# Side-chain swaps in a minibinder against a phosphotyrosine phosphatase domain

The target is a phosphotyrosine protein phosphatase I domain-containing protein from Alphaproteobacteria.

Target sequence: MTDEPLNVLFLCPHNTCLSIIAEALLNKVGQGRFRAFSAGNKPKGQINAYVKETLHQVGYDTSEQYSKSWSAFVVPDAPRLDVVITLSDTLKSIPQPIWYSNPVHVHWGFKDPELFDGDDDQRIGAFRRCYGDMEQQMLKLAGLPTNNVRGEALISLLERVAP

Starting binder: DEERMEALYQRLGRLEKEVKRRFGTGNKAILARQAALHAKVYAADDIDEAERAFEELRDWVRRQ

Computed backbone of the complex, before any changes:
Amino acid sequence: MTDEPLNVLFLCPHNTCLSIIAEALLNKVGQGRFRAFSAGNKPKGQINAYVKETLHQVGYDTSEQYSKSWSAFVVPDAPRLDVVITLSDTLKSIPQPIWYSNPVHVHWGFKDPELFDGDDDQRIGAFRRCYGDMEQQMLKLAGLPTNNVRGEALISLLERVAP
Amino acid sequence: DEERMEALYQRLGRLEKEVKRRFGTGNKAILARQAALHAKVYAADDIDEAERAFEELRDWVRRQ
Repeated sequence: MTDEPLNVLFLCPHNTCLSIIAEALLNKVGQGRFRAFSAGNKPKGQINAYVKETLHQVGYDTSEQYSKSWSAFVVPDAPRLDVVITLSDTLKSIPQPIWYSNPVHVHWGFKDPELFDGDDDQRIGAFRRCYGDMEQQMLKLAGLPTNNVRGEALISLLERVAP
Repeated sequence: DEERMEALYQRLGRLEKEVKRRFGTGNKAILARQAALHAKVYAADDIDEAERAFEELRDWVRRQ
């Protein structure tokens, strides 16, 4: 039995916005109890510029974050995953690769601000609202009593705080 | 064609379940190769390319 962090993989289609924000926030607010990662099934290779700016404005260093395929987490030296969270409804029923560690699977659907139609100020506002919503969600996650909670009990805890 | 893409994803899901049943989660070489081929289905620009990528994956699984 160890107090090792729960390893959480956040998924969205392109790994440019939702999953990047979730990864950054959980690593910040998880207090060492969580280690977050992100990926997508159709990565675009670059983080969204509004996301990068938003994270920089709140003091996050995004230099280690990038858009990547979820296959990066099935390479031989990939970190063991405890939880996989899909953040977009478009991924809810999409087949995932087989993960080595049989993580629990949870769906937390968020609206993707990249799809918001508006001028620059309105679009910036959508990204800031998404960040705020995600921050509240990550604070709820970080507050959960996850020590020695696994399997169906862990799924139940995570589903109770779904947005 | 959205209907063809949905059918393809159902076939992909069934194939992934077959791989997990046959090889478990401990064979890293098989799972890494399967994941790389699996990613090509999603990287495809159109349904014809996605279907060809799926056939490559399925044929590879059958050879294991």

Every structure and binding change described here is a computed prediction, unconfirmed by measurement.

## The two helices along the target's Pro95–Ile98 stretch

Q: The template, meaning the best design so far, begins as the starting binder. Is a variant with His38→Tyr and Ala39→Tyr a better binder?

A: No, it is predicted to be far poorer. In the binder's helix 2, His38 lies against target Trp70, Gln96 and Pro97 and hydrogen-bonds to the Pro95 backbone, while Ala39 grazes Ser69 and Ser71. The variant has no reliable placement. Two tyrosines may crowd this face, though neither is tested alone.

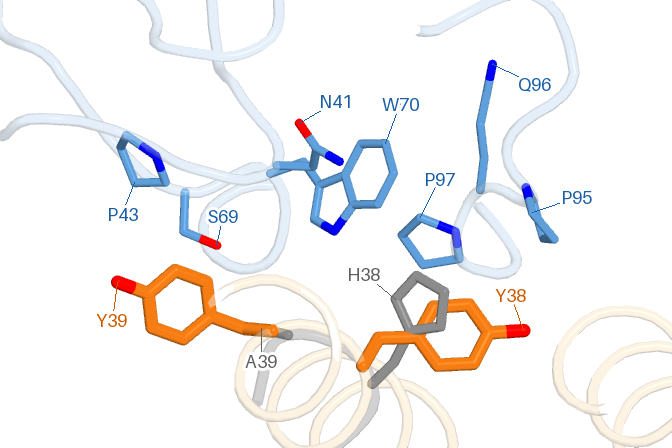
His38→Tyr and Ala39→Tyr near target Trp70 and Pro97, with old side chains gray, new ones orange and target residues blue. Only one of the repeated predictions is pictured each time, with dashes for its possible hydrogen bonds; some don't hold up in repeat predictions, and the text doesn't count them.

Q: Should Glu16→Phe with Val19→Pro be avoided?

A: Yes, predicted binding drops sharply. In helix 1, Glu16 skims target Gln96, Pro97 and Ile98, and Val19 rests on Ile98. The variant's position is uncertain. Proline lacks the backbone NH that a helix needs, making it a plausible culprit, but phenylalanine could contribute.

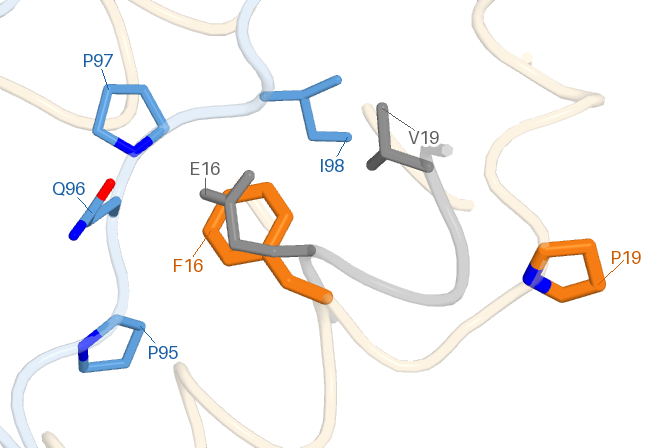
Glu16→Phe and Val19→Pro beside target Pro95 through Ile98.

Q: Does Leu31→Met leave binding better or worse?

A: Much worse, by prediction. Leu31, in helix 2, nestles against target Ile98 and Tyr100, and with methionine no dependable complex emerges. Both residues are hydrophobic, so leucine's branched, less flexible shape probably matters.

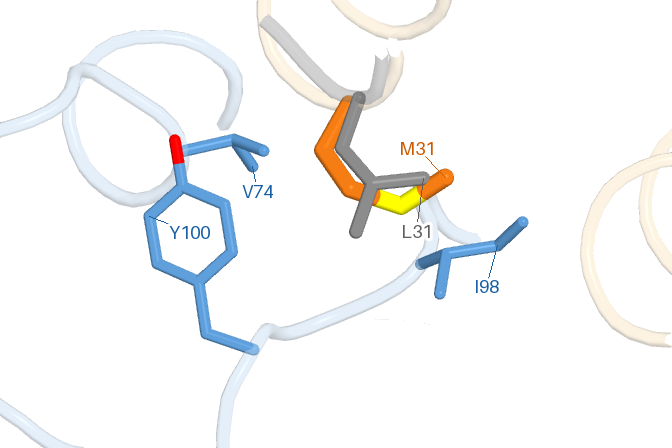
Leu31→Met near target Val74, Ile98 and Tyr100, with the variant laid onto the earlier design's pose.

Q: Does the Ala35→Gln variant bind better than the template?

A: No, it is expected to bind far more poorly. Ala35 sits in helix 2 against target Val74, and the glutamine variant cannot be placed with confidence. A long polar side chain seems ill suited to this close, nonpolar contact.

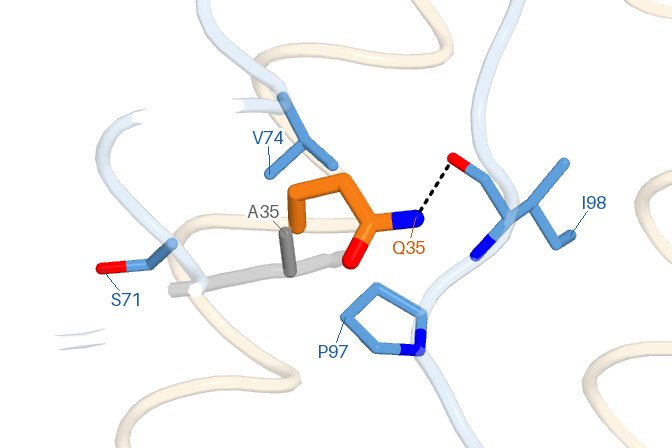
Ala35→Gln among target Ser71, Val74, Pro97 and Ile98.

Q: Is Glu16→Lys a swap to avoid?

A: Not necessarily; it is predicted to be neutral, and the template stays. Where glutamate only brushes the target, lysine hydrogen-bonds to the Gln96 backbone and lies along Pro97 and Ile98. However, binder His38 trades its packing against Trp70, Gln96 and Pro97 for packing against Pro95, which may cancel the gain.

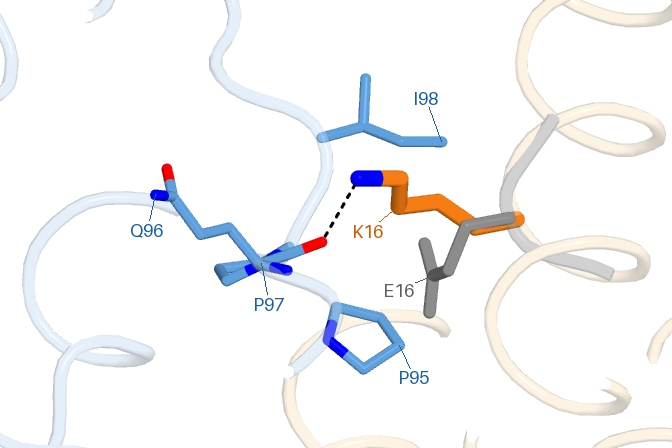
Glu16→Lys beside target Gln96, Pro97 and Ile98.

## The connecting loop and its flanking helices

Q: Is binding better or worse with Leu12→Phe and Thr25→Asp?

A: Far worse, in the model. Leu12 of helix 1 covers target Pro95. Thr25, in the loop between the helices, touches Tyr100 and hydrogen-bonds to its backbone. The variant finds no trustworthy docking arrangement. Either extra bulk at Pro95 or a charge beside Tyr100 could be responsible.

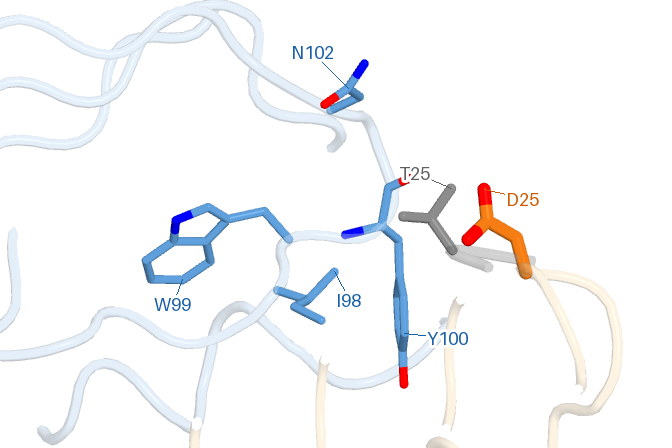
Thr25→Asp near target Ile98, Trp99, Tyr100 and Asn102.

Q: Do Thr25→Gly and Lys28→Arg make a better binder?

A: No, the prediction is a poorer one. Glycine gives up threonine's hold on target Tyr100. Lys28, in helix 2, touches Pro76 and Tyr100 and bonds to the Pro76 backbone, whereas arginine forms a salt bridge with Asp77.

The binder also shifts. Its Glu16 and Lys17 engage Ile98, and Lys20 reaches Tyr100, but Leu12 leaves Pro95, Val19 leaves Ile98, and Lys20 loses its hydrogen bond to Asn102. The new contacts apparently fail to repay these losses.

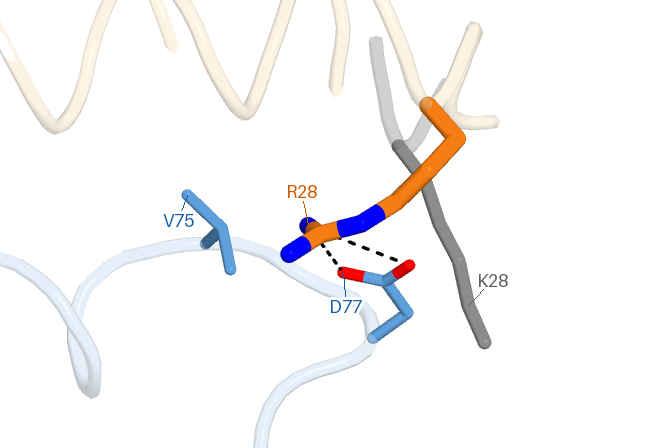
Lys28→Arg near target Val75 and Asp77, with the old binder laid onto the new pose.

Q: Should Leu12→Met with Ala39→Met be avoided?

A: Yes, computed binding falls. Leu12's contact with target Pro95 and Ala39's light touch on Ser69 and Ser71 give way to an unresolved binding mode. Long, flexible methionine may fit either site poorly, and the pair cannot tell us which.

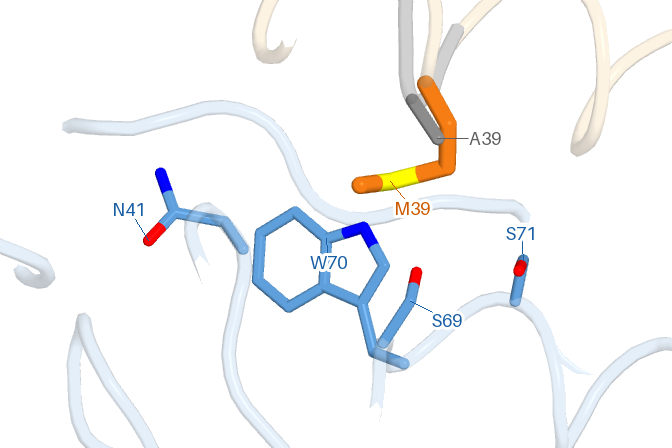
Ala39→Met near target Asn41, Ser69, Trp70 and Ser71.

## Helix 2 near target Trp70

Q: Does His38→Leu leave binding better or worse?

A: Better, according to the prediction, and this variant becomes the template. Leucine keeps the contact with target Pro97 but drops histidine's contacts with Trp70 and Gln96 and its bond to the Pro95 backbone. Contacts alone do not explain the gain. Leucine may help by favoring a helix and offering Pro97 a nonpolar surface that is cheap to bury.

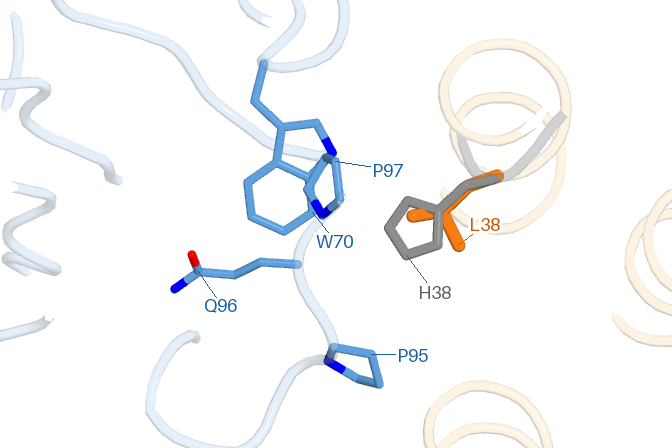
His38→Leu beside target Trp70, Pro95, Gln96 and Pro97.

Q: Is the variant with Ala39→Ser and Tyr42→Leu better than this Leu38 template?

A: No, it is modelled as a far poorer binder. Ala39 grazes target Ser69, and serine adds only faint contact with Trp70 and Ser71. Leucine retains Tyr42's packing against Trp70 and Ile94 but loses Asn41 and the hydrogen bond to the Pro95 backbone. Binder Ala35 gains contact with Pro97. Losing tyrosine's reach and hydroxyl is the likelier cause, though the swaps are not separated.

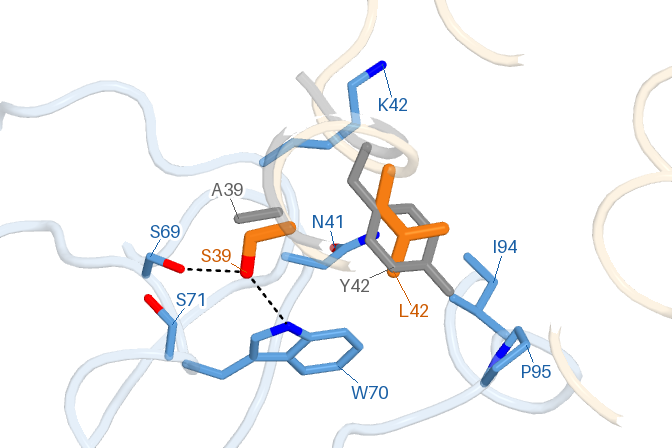
Tyr42→Leu and Ala39→Ser near target Asn41, Trp70, Ile94 and Pro95.

## Around target Ile98 and Tyr100

Q: Should Thr25→Leu be avoided?

A: Not necessarily; predicted binding is about level, so Thr25 stays. Leucine cannot make threonine's bond to the target's Tyr100 backbone, but it leans on Tyr100 and Pro76. The binder slides, bringing its Glu16 to Pro97 and Ile98 and its Lys17 to Ile98. Meanwhile Leu12 leaves Pro95, Val19 leaves Ile98, and Lys28 loses its bond to Pro76. The exchanges seem to balance.

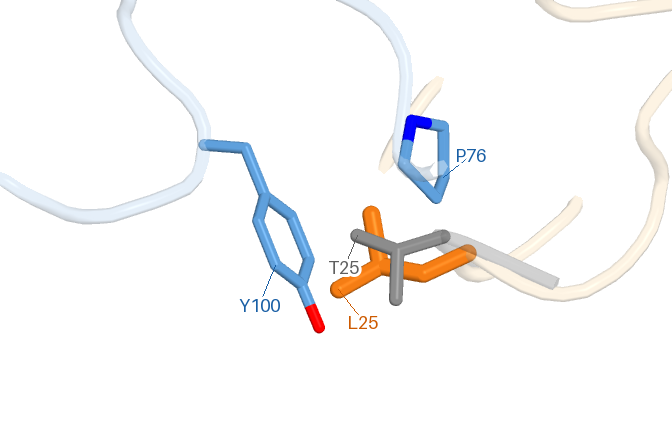
Thr25→Leu beside target Pro76 and Tyr100, with the old binder laid onto the new pose.

Q: With Leu38 in place, does Ala35→Gln leave the binder holding the target more or less tightly than the template?

A: Much less tightly, in the prediction. Alanine here fits against target Ser71 and Val74. Glutamine touches Val74 and Pro97 and hydrogen-bonds to the Ile98 backbone, but binder Lys28 loses its bond to Pro76 and Tyr42 loses Asn41. The larger residue probably disturbs the seating of helix 2 at both ends.

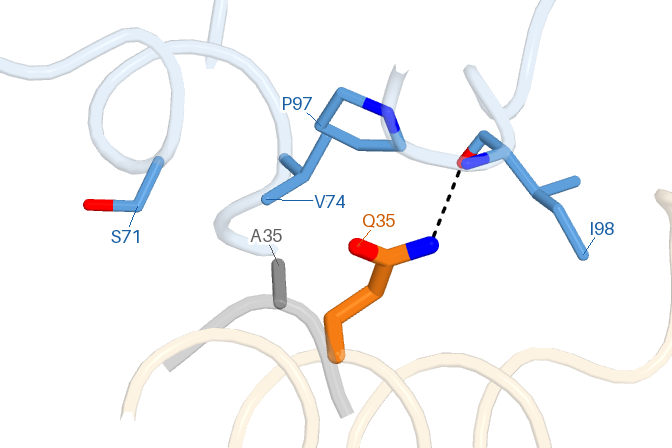
Ala35→Gln between target Ser71, Val74, Pro97 and Ile98.

Q: Does Glu16→Lys make a better binder from the Leu38 template?

A: Yes, it is predicted to be far better, and Lys16 is carried forward. Glutamate scarcely reaches target Gln96 and Ile98. Lysine lies against both and hydrogen-bonds to the Gln96 backbone, whose carbonyl can accept a bond from an amino group but not from a carboxylate. This time no other contacts are lost, which may explain why a swap that is neutral alongside His38 helps alongside Leu38.

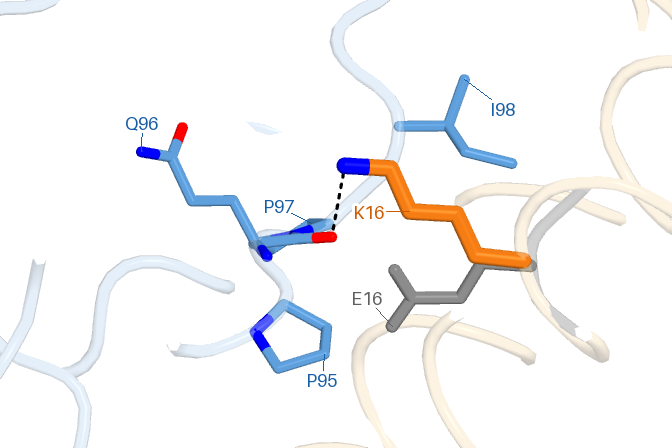
Glu16→Lys alongside target Pro95 through Ile98.

Q: Is there reason to avoid Gly13→Ser?

A: Not necessarily; it is computed to be neutral and is not adopted. Glycine and serine at this helix 1 position both just graze target Pro95, and the added hydroxyl finds no steady partner on the target.

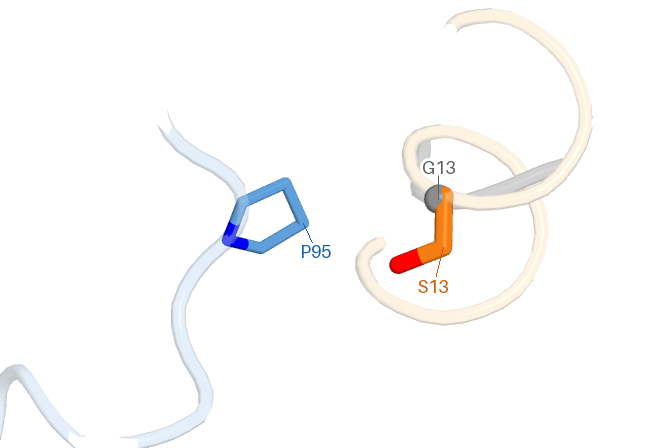
Gly13→Ser next to target Pro95.

Q: On the template with Lys16 and Leu38, is Thr25→Leu better or worse?

A: Neither; predicted binding looks about equal, and the template stands. Leucine rests on target Tyr100 and Asn102, while threonine's backbone bond to Tyr100 and binder Lys20's bond to Asn102 disappear. Added packing again appears to offset lost hydrogen bonds.

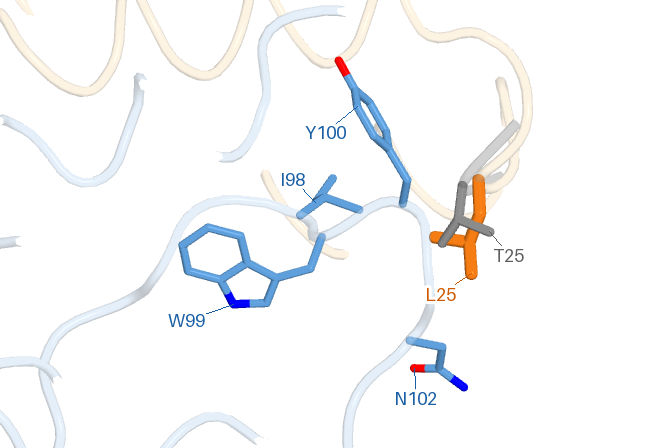
Thr25→Leu near target Ile98, Tyr100 and Asn102.

## The edges of the interface

Q: Do Thr25→Tyr and Tyr42→His give a better binder?

A: No, a far poorer one is expected. Tyr25 spreads over target Ile98, Tyr100 and Asn102 and bonds to Asn102, while binder Lys20 loses its own bond there. Threonine's bond to Tyr100 goes, although the binder's Lys28 backbone gains one.

His42 keeps contact with Trp70 and Asn41 and bonds to Asn41, but loses Ile94 and the Pro95 backbone bond. Both Tyr42 replacements lose that bond and fare badly, suggesting that it matters, though neither is tested alone.

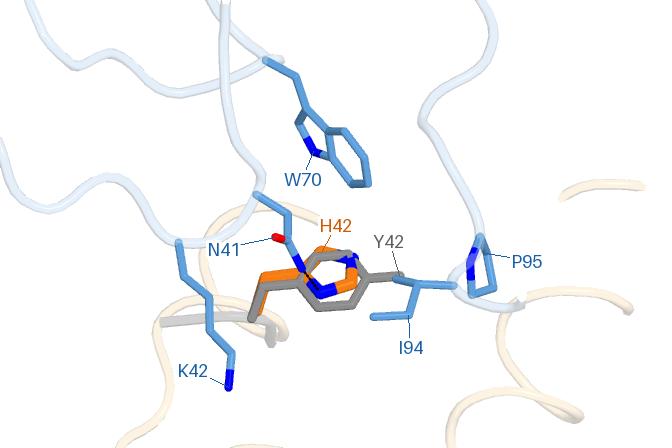
Tyr42→His among target Asn41, Trp70, Ile94 and Pro95.

Q: Should Tyr9→Leu with Gln34→Tyr be avoided?

A: No, the pair boosts predicted binding, and both swaps are kept. In helix 1, Tyr9 contacts target Ile94 and Pro95, whereas leucine touches only Ile94. In helix 2, Gln34 hardly reaches Ile98, but tyrosine settles against it. Fuller burial of Ile98 is a plausible benefit, although neither swap can be credited alone.

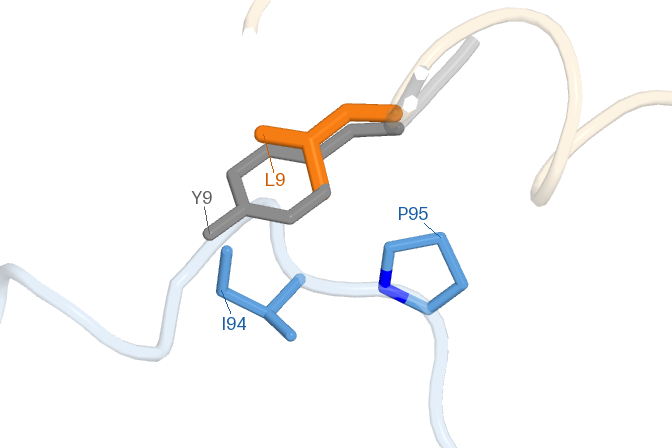
Tyr9→Leu beside target Ile94 and Pro95.

## The assembled interface

The best design carries Tyr9→Leu, Glu16→Lys, Gln34→Tyr and His38→Leu. It is predicted to bind far better than the starting binder, with a confidently modelled interface.

Final binder: DEERMEALLQRLGRLKKEVKRRFGTGNKAILARYAALLAKVYAADDIDEAERAFEELRDWVRRQ

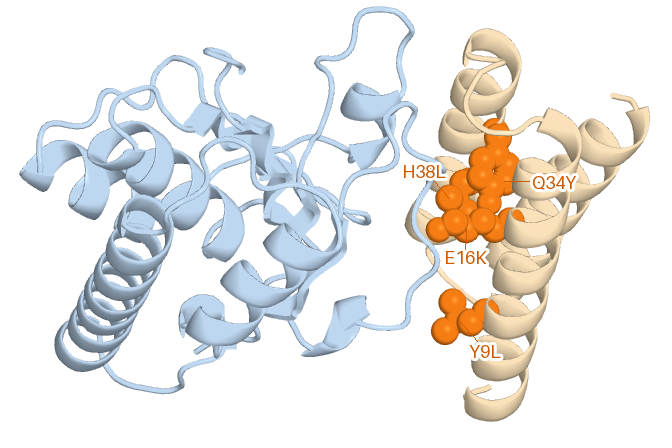
The final complex, with the target pale blue, the binder pale orange and side chains that differ from the start as orange spheres.

The predictions favor a binder that wraps the target's Ile94–Tyr100 stretch in hydrophobic side chains. Binder Leu9 meets Ile94, Leu12 meets Pro95, and Leu38 meets Pro97. Val19, Leu31 and Tyr34 gather around Ile98, while Lys28 and Leu31 flank Tyr100.

They also favor hydrogen bonds to that stretch's backbone. Lysine at binder position 16 reaches Gln96 and helps when paired with Leu38. Tyrosine at 42 reaches Pro95 while contacting Asn41, Trp70 and Ile94. Threonine at 25 bonds to Tyr100, though leucine does about as well there. Position 35 appears to need a small residue such as alanine against Ser71 and Val74.

The clearest swaps to avoid, by these predictions, are Ala35→Gln and Leu31→Met. Evidence from paired swaps also counsels against replacing Tyr42 or Leu12, enlarging Ala39, putting proline in helix 1, or combining Gly25 with Arg28.